The target is a hemerythrin-like domain-containing protein from Rubricoccus marinus.

Target sequence: MRGGMGEDMDTIHALLADHQAIERRVVDRSDGVETWTESDDPEVAARIREHVRQMDARLEDGRPIRRWDPLFAEIFEHADAITMEIEDTERGVRVVETSNDPYVVRLIQQHAHRAVSEFVDRGMDRAHEPTPLPEGY

Starting minibinder: SLISELEFLIGFTRDALVELRDERRAAEERGEEADEEEEEEYEALKERLERQIQALRRAKAAQ

Predicted complex (target, then binder):
């Protein structure tokens, strides 16, 4: 089930190449975020589901990605304070990410809005760039 | 773009090197010896990173 860096990178790279086929909705919660990441292309939908589970495994195991990105570095410093609930949908995945630590909630929301949604909107032209920490963090 | 792609790949290759280094360090703390395949994988990633960096420099110079 758990893949290595090469497998995880291949999945991320393929999704970035197909970013225009991805639809995303983000709803803020007081304790985190609820997101839907979906596609009408069944191959892209399957990759979305795979990617989310690869990232859940990395978070659970404390195995960072994007160490050069200050937001991702900080998220992985607090991995044990983040709960991720994953549910497949017909076209992709629904994820609820929560924390009891209000500072970690800000990291969760920043990641959803300023990283993932921007990766989906802009693809590789955004994904190679770092993501700032939340304002006042 | 080619520059964006190379910068993404470089970041990922650096992540992979750090991950292997950290796994090796943890294994050493458990008293485990490194094997030849682990060392070859690490050296292969270092060589890949060098090639990616050179390709990036050439891409930027062509702009």
């Amino acid at each position: 089930m758990r893949g290595g860096m090469g497998e995880d990178m291949d999945t991320i790279h393929a999704l970035l190449a197909d970013h225009q086929a991805i639809e995303r909705r983000v709803v803020d919660r007081s304790d985190g975020v609820e997101t839907w990441t979906e596609s009408d292309d069944p191959e892209v939908a399957a990759r979305i589901r795979e990617h989310v589970r690869q990232m859940d495994a990395r978070l659970e195991d404390g195995r960072p990605i994007r160490r050069w990105d200050p937001l991702f570095a900080e998220i992985f410093e607090h991995a044990d304070a983040i709960t991720m609930e994953i549910e497949d949908t017909e076209r992709g995945v629904r994820v609820v990410e929560t924390s009891n630590d209000p500072y970690v909630v800000r990291l969760i929301q920043q990641h959803a809005h300023r990283a993932v949604s921007e990766f989906v909107d802009r693809g590789m032209d955004r994904a190679h760039e770092p993501t700032p920490l939340p304002e006042g963090y | 773009s080619l520059i964006s792609e190379l910068e993404f790949l470089i970041g990922f290759t650096r992540d992979a090197l750090v991950e292997l280094r950290d796994e090796r360090r943890a294994a050493e703390e458990r008293g485990e010896e490194a094997d030849e395949e682990e060392e070859e994988e690490y050296e292969a990633l270092k060589e890949r990173l060098e090639r990616q960096i050179q390709a990036l420099r050439r891409a930027k110079a062509a702009q």

All structures here are computed, and every effect on binding is a prediction, not a measurement.

The first mutant is S1D+D15T. Binder S1 only grazes target D125, while binder D15 rests against target M5 and I65, hydrogen-bonds to the backbone of R66 and R67, and forms a salt bridge with R67. With these substitutions, the binder is predicted to bind far less readily. No reliable pose emerges, though threonine plausibly lacks the charge to hold that target loop. The starting design remains the reference, the best design so far, on which each mutant is built.

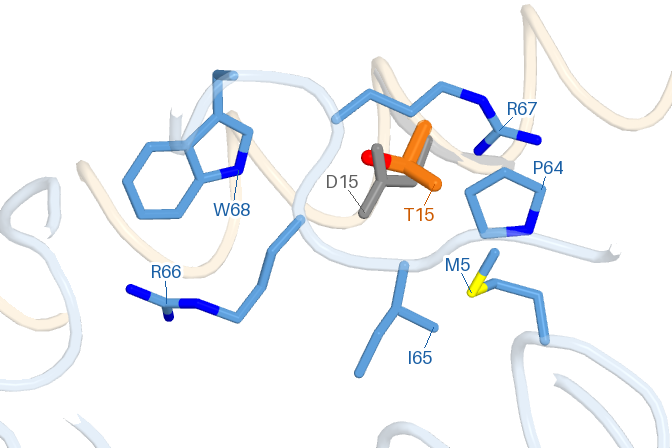
D15T overlaid on the earlier pose near target R66 and R67, with the old side chain gray, the new one orange and target residues blue. Each close-up shows one of several predicted models, with close polar atoms joined by dashes; the text goes by what most predictions agree on, which may be fewer bonds.

E5Y+F12Q changes a glutamate that hydrogen-bonds to target H13 and a phenylalanine lying against target M5, M9 and I12. The predicted effect is a large impairment, with no trustworthy placement on the target. Polar glutamine seems a poor match for that greasy patch, but the tyrosine could also be responsible.

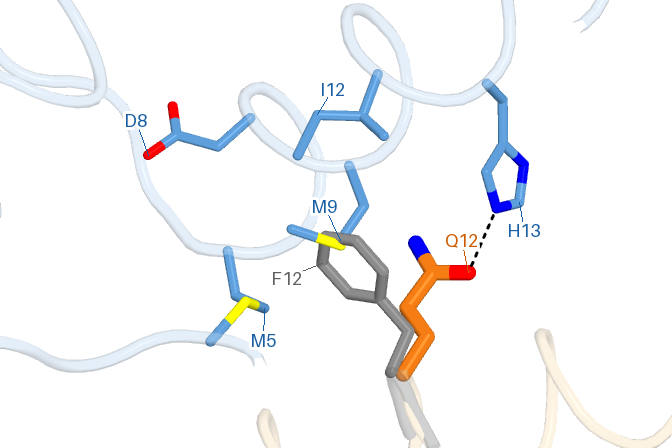
F12Q beside target M5, M9 and I12.

Next comes F8H+E19S. Binder F8 nestles among target I12, H13, L16, M124 and A127, while binder E19 touches target M5 and pairs with R58. Compared with the reference, this mutant gives much looser predicted binding. Its pose is uncertain, but a more polar ring and the removal of a salt bridge could each carry a cost.

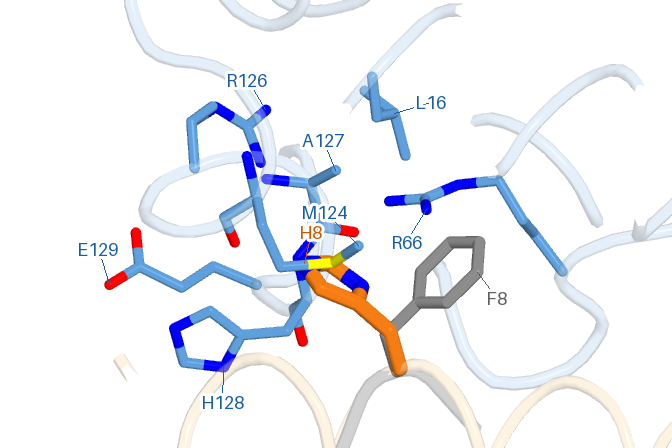
F8H overlaid on the earlier pose near target L16, M124 and A127.

F8L+E19Y alters the same contacts, this time keeping position 8 hydrophobic. In predicted binding, the mutant is severely impaired, and no dependable complex emerges. Leucine may fill the hollow less well than a flat ring, although its effect cannot be separated here from the tyrosine's.

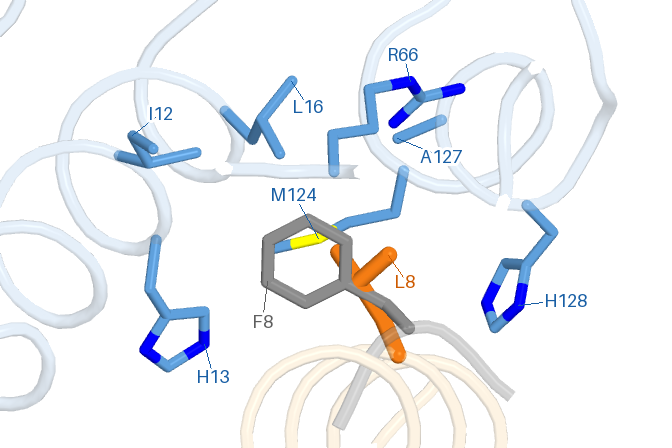
F8L among target I12, L16, M124 and A127.

In E7K+V18A, the outgoing glutamate hydrogen-bonds to target H128 and the valine leans on target R67. What the pair does to predicted binding is improve it, so this becomes the reference. Binder K7 and A18 keep touching the same partners, and binder D22 gains a salt bridge to target R67, although binder S4 lets go of target H128. The smaller alanine may leave the arginine room to reach D22, but either substitution could account for the gain.

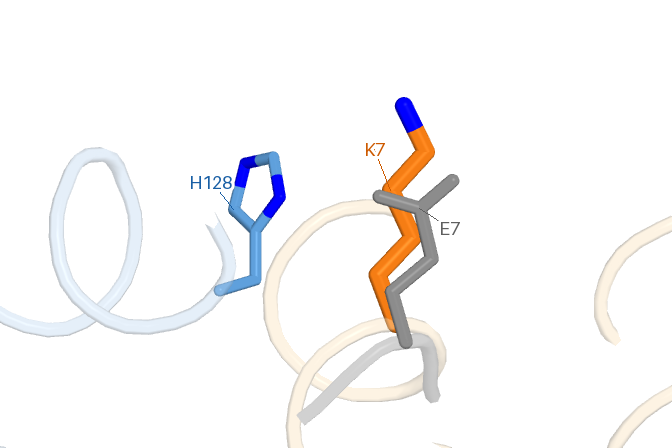
E7K next to target H128.

A16K+E19M replaces an alanine that skims target M5 and the glutamate paired with target R58. The binder is now expected to bind far less readily, and its position is unresolved. Adding a positive charge while removing a negative one may sit badly near the target's arginine-rich loop.

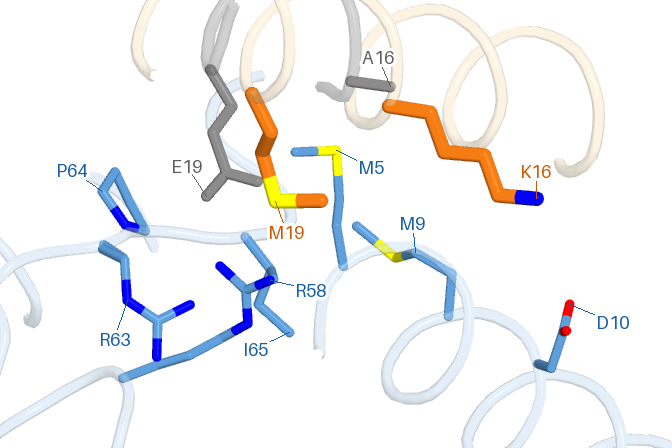
A16K and E19M near target M5, M9, R58 and R63.

F12M+A18L acts on the ring touching target M5 and M9 and the alanine touching target R67. The prediction is a probable wash, and the reference stands. Binder M12 contacts target M9 and H13, while binder L18 stays against target R67. Methionine presumably preserves enough hydrophobic bulk to stand in for the ring.

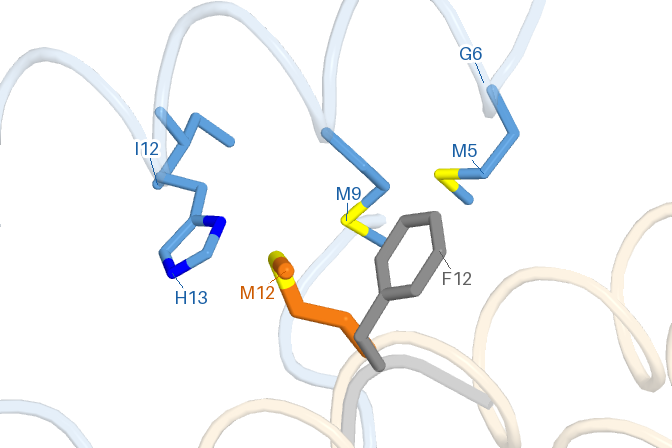
F12M with target M5, M9, I12 and H13.

F8Y+E19D adds a hydroxyl to the ring seated among target I12, L16, M124 and A127, and shortens the acid that reaches target R58. Against the reference, modelled binding is far looser. Binder Y8 trades target I12 for H13 and H128, and binder D19 keeps target M5 but loses the salt bridge. The hydroxyl may be hard to accommodate in a nonpolar hollow, and the shorter acid may add to the penalty.

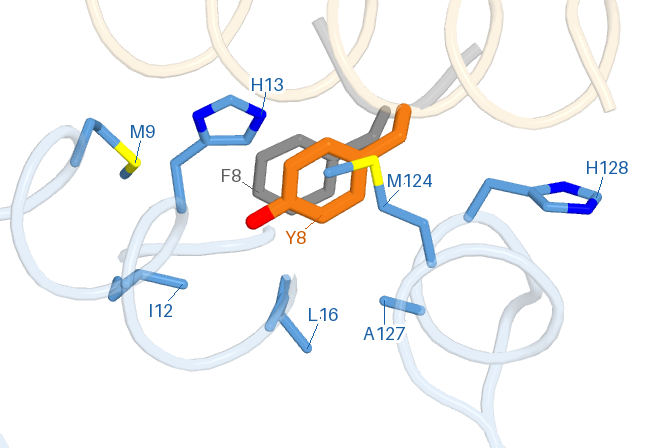
F8Y among target I12, H13, L16 and H128.

F8D+L20V changes that same ring, along with a leucine that has no lasting target contact. Computed binding is heavily impaired, with no credible pose to inspect. The likeliest reason is the cost of stripping water from a charged aspartate to place it among hydrophobic side chains.

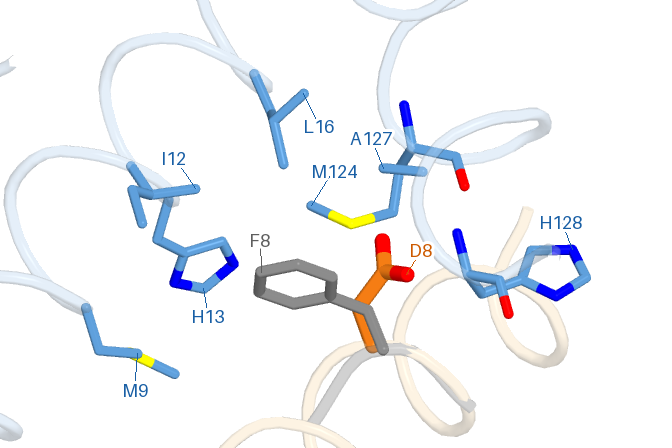
F8D overlaid on the earlier pose near target I12, L16 and M124.

In S4Y+E41W, the original serine touches target M124 and hydrogen-bonds to D125, while E41, on the binder's second helix, has no consistent partner. The effect is to reduce predicted binding. Binder Y4 lies against target D125 and H128 without the hydrogen bond, and W41 finds no stable contact. Binder F8 also loses target I12, so the bulky tyrosine may be nudging the helix out of place.

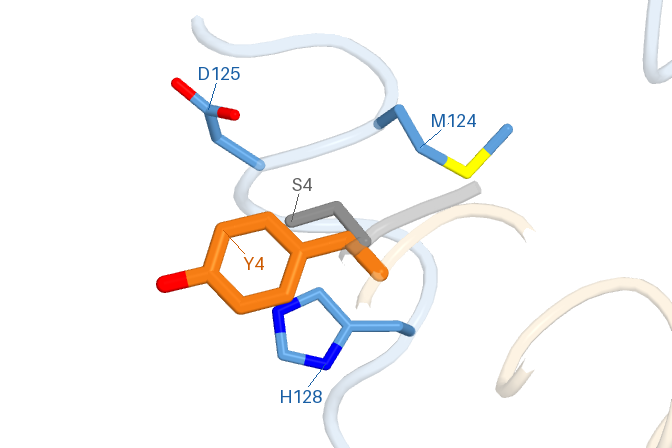
S4Y beside target M124, D125 and H128.

F8Q+D15G removes both the ring next to target L16 and the aspartate bonded to the backbone of target R66 and R67. The resulting binder is predicted to engage far less readily and cannot be placed with confidence. It probably gives up hydrophobic packing and polar anchoring together, and glycine may also loosen the helix.

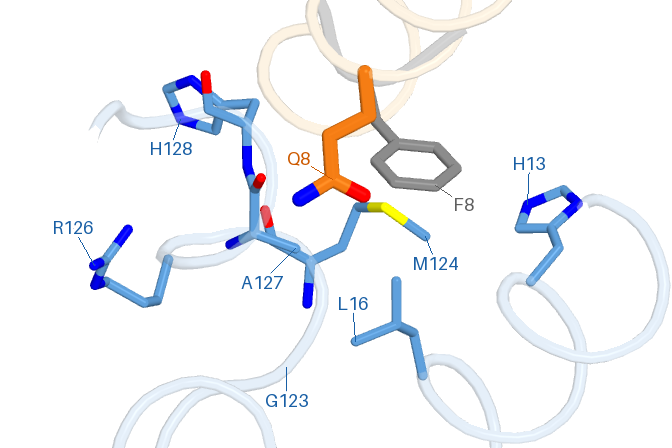
F8Q overlaid on the earlier pose near target L16, M124 and A127.

G11N+E19Y swaps out a glycine whose backbone hydrogen-bonds to target W68, plus the glutamate contacting target M5 and R58. The prediction is a probable improvement, and the mutant becomes the reference. Binder N11 merely brushes target W68, but Y19 lies against target P64 and R67 and hydrogen-bonds to the backbone of G62. Binder S4 also regains hydrogen bonding to target H128. Packing along the loop may more than repay the lost salt bridge, though neither substitution is tested alone. Since E19Y is tolerated here, F8L looks like the main liability in the earlier F8L+E19Y.

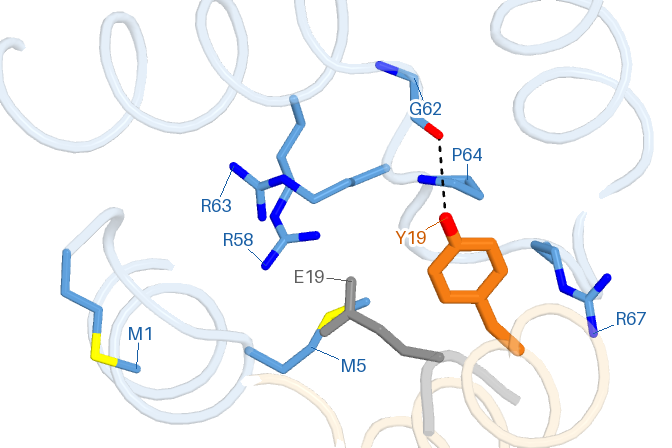
E19Y near target R58, G62, P64 and R67.

F12E+A18G replaces a ring now surrounded by target M5, M9, I12 and I65, and an alanine at the fringe of target R67. Relative to the new reference, it produces much looser computed binding. Binder E12 forms a salt bridge with target R66 but keeps only M9 of its hydrophobic neighbours. The ion pair apparently cannot make up for that packing, and glycine may weaken the helix.

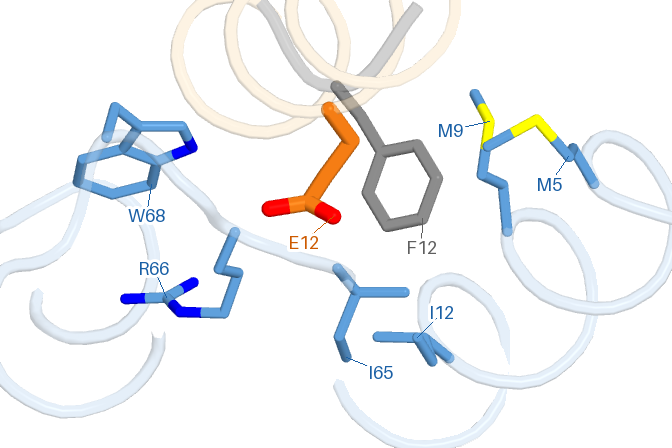
F12E among target M9, I12, I65 and R66.

F12Y+A18V revisits those two sites with more conservative chemistry. Predicted binding is badly impaired. Binder Y12 hydrogen-bonds to target R66 and retains M9 and I65, but leaves M5 and I12, while binder V18 hardly reaches target R67. The hydroxyl may draw the ring away from its hydrophobic seat.

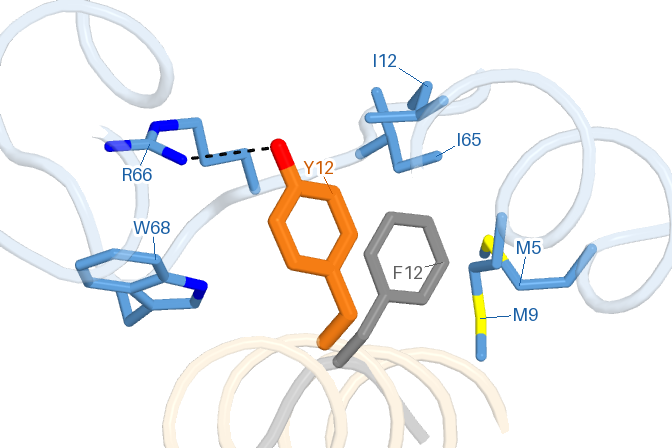
F12Y with target M5, I12 and R66.

E5D+F12Y pairs the same ring substitution with a shortening of binder E5, which hydrogen-bonds to target H13 and touches M124. The combination reduces predicted binding. Binder D5 keeps the bond to target H13 but no longer reaches M124, and Y12 again bonds to target R66. The recurring tyrosine is the natural suspect, though the contacts do not clearly explain why this loss is milder.

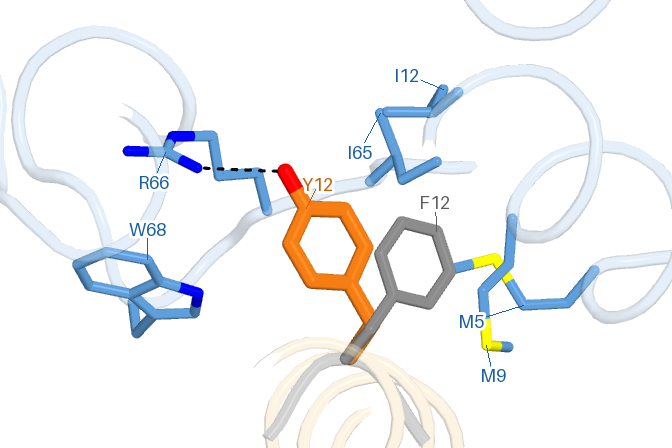
F12Y near target M9, I65 and R66.

N11H+T13V involves two binder residues with only glancing contacts, to target W68 and M9 respectively. So changed, the binder is expected to bind far less readily. There is no convincing pose, and such light contacts do not explain so large a drop.

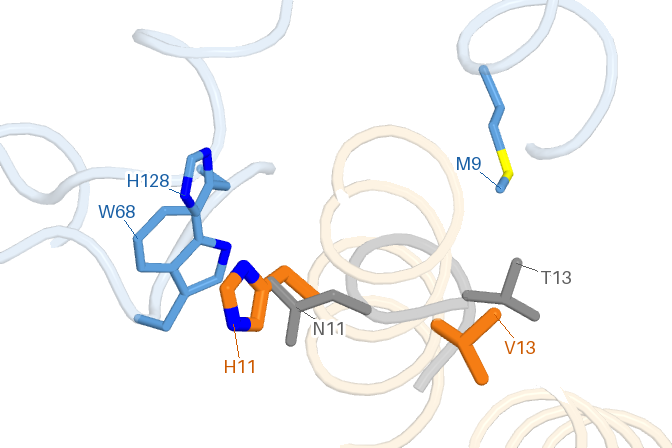
N11H and T13V near target M9, W68 and H128.

D15M+R48I makes two charged residues hydrophobic. Binder D15 hydrogen-bonds to the backbone of target R66, R67 and W68, while binder R48 touches target G6 and M9 and pairs with D10. The predicted verdict is a major impairment, with the binding mode left undetermined. Neither new side chain can reproduce those polar interactions, which probably accounts for the loss.

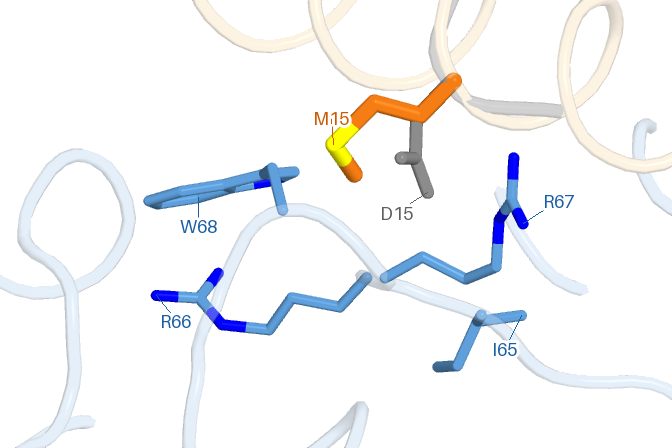
D15M overlaid on the earlier pose beside target I65, R66, R67 and W68.

Y19V+A34P exchanges the tyrosine contacting target G62, P64 and R67, and a binder loop alanine with no regular target contact. Compared with the reference, it produces tighter predicted binding and is carried forward. Binder V19 gives up the hydrogen bond to target G62, keeps P64 and R67, and adds M5. P34 stays clear of the interface. A compact hydrophobe may fit this spot better, or proline may stiffen the binder's loop.

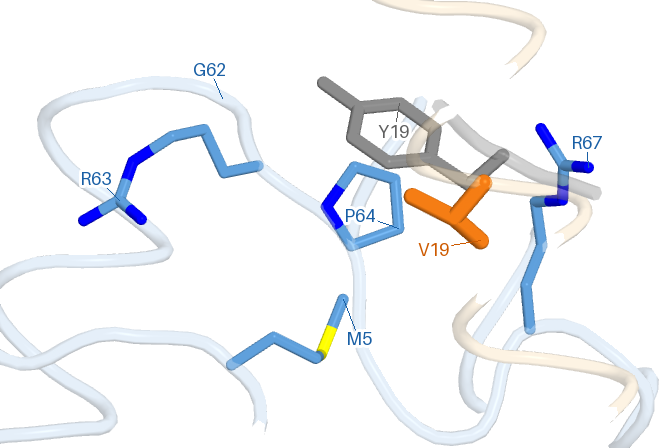
Y19V among target M5, G62, P64 and R67.

F12Y+E41D modifies the ring against target M9, I12 and I65, and a glutamate that now rests on target G4 and M5 and hydrogen-bonds to the M5 backbone. In modelled binding, this mutant is greatly impaired. Binder Y12 once more bonds to target R66, this time losing I65, while binder D41 keeps its hydrogen bond but sheds its packing. Both substitutions may sacrifice close fit.

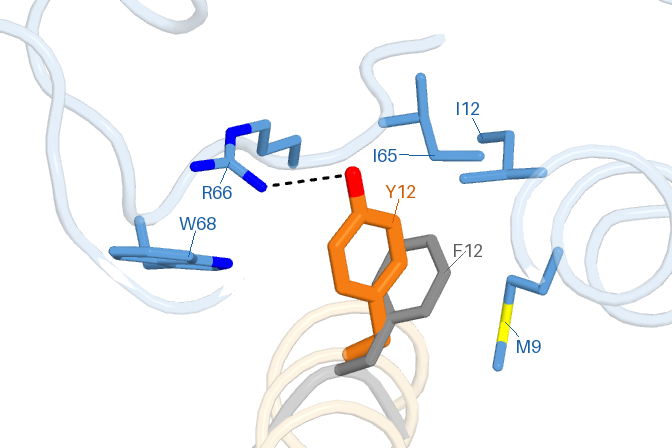
F12Y beside target M9, I12, I65 and R66.

The best design overall is therefore the Y19V+A34P mutant. It differs from the start by E7K+G11N+V18A+E19V+A34P and is predicted to bind far better, with a confidently modelled interface.

Final minibinder: SLISELKFLINFTRDALAVLRDERRAAEERGEEPDEEEEEEYEALKERLERQIQALRRAKAAQ

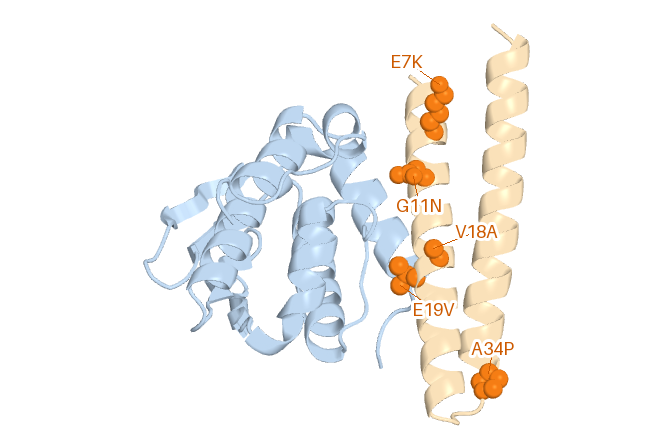
The final complex, with the target pale blue, the binder pale orange and side chains that differ from the start as orange spheres.

For this target, the predictions favor a first helix with two hydrophobic anchors: binder F8 against target L16, M124, A127 and H128, and binder F12 against target M9, I12 and I65. Every mutant replacing F8 fares much worse. Position 12 appears to accept methionine, but mutants with glutamine, glutamate or tyrosine there all lose ground, even when they gain a polar contact.

Along the target's loop, the predictions favor an aspartate at binder position 15 to hydrogen-bond to the backbone of target R67 and W68, a compact hydrophobe at 19 against target M5, P64 and R67, and an acid at 22 to pair with target R67. Around the edges, the best design uses binder S4 and E5 to hydrogen-bond to target H128 and H13, and binder E41 and R48 to hold target M5 and D10.

Because the substitutions come in pairs, these single-position preferences are inferences. Taken together, they argue against adding polarity at binder positions 8 and 12, replacing the aspartate at 15 and, more tentatively, putting bulk at 4 or a positive charge at 16.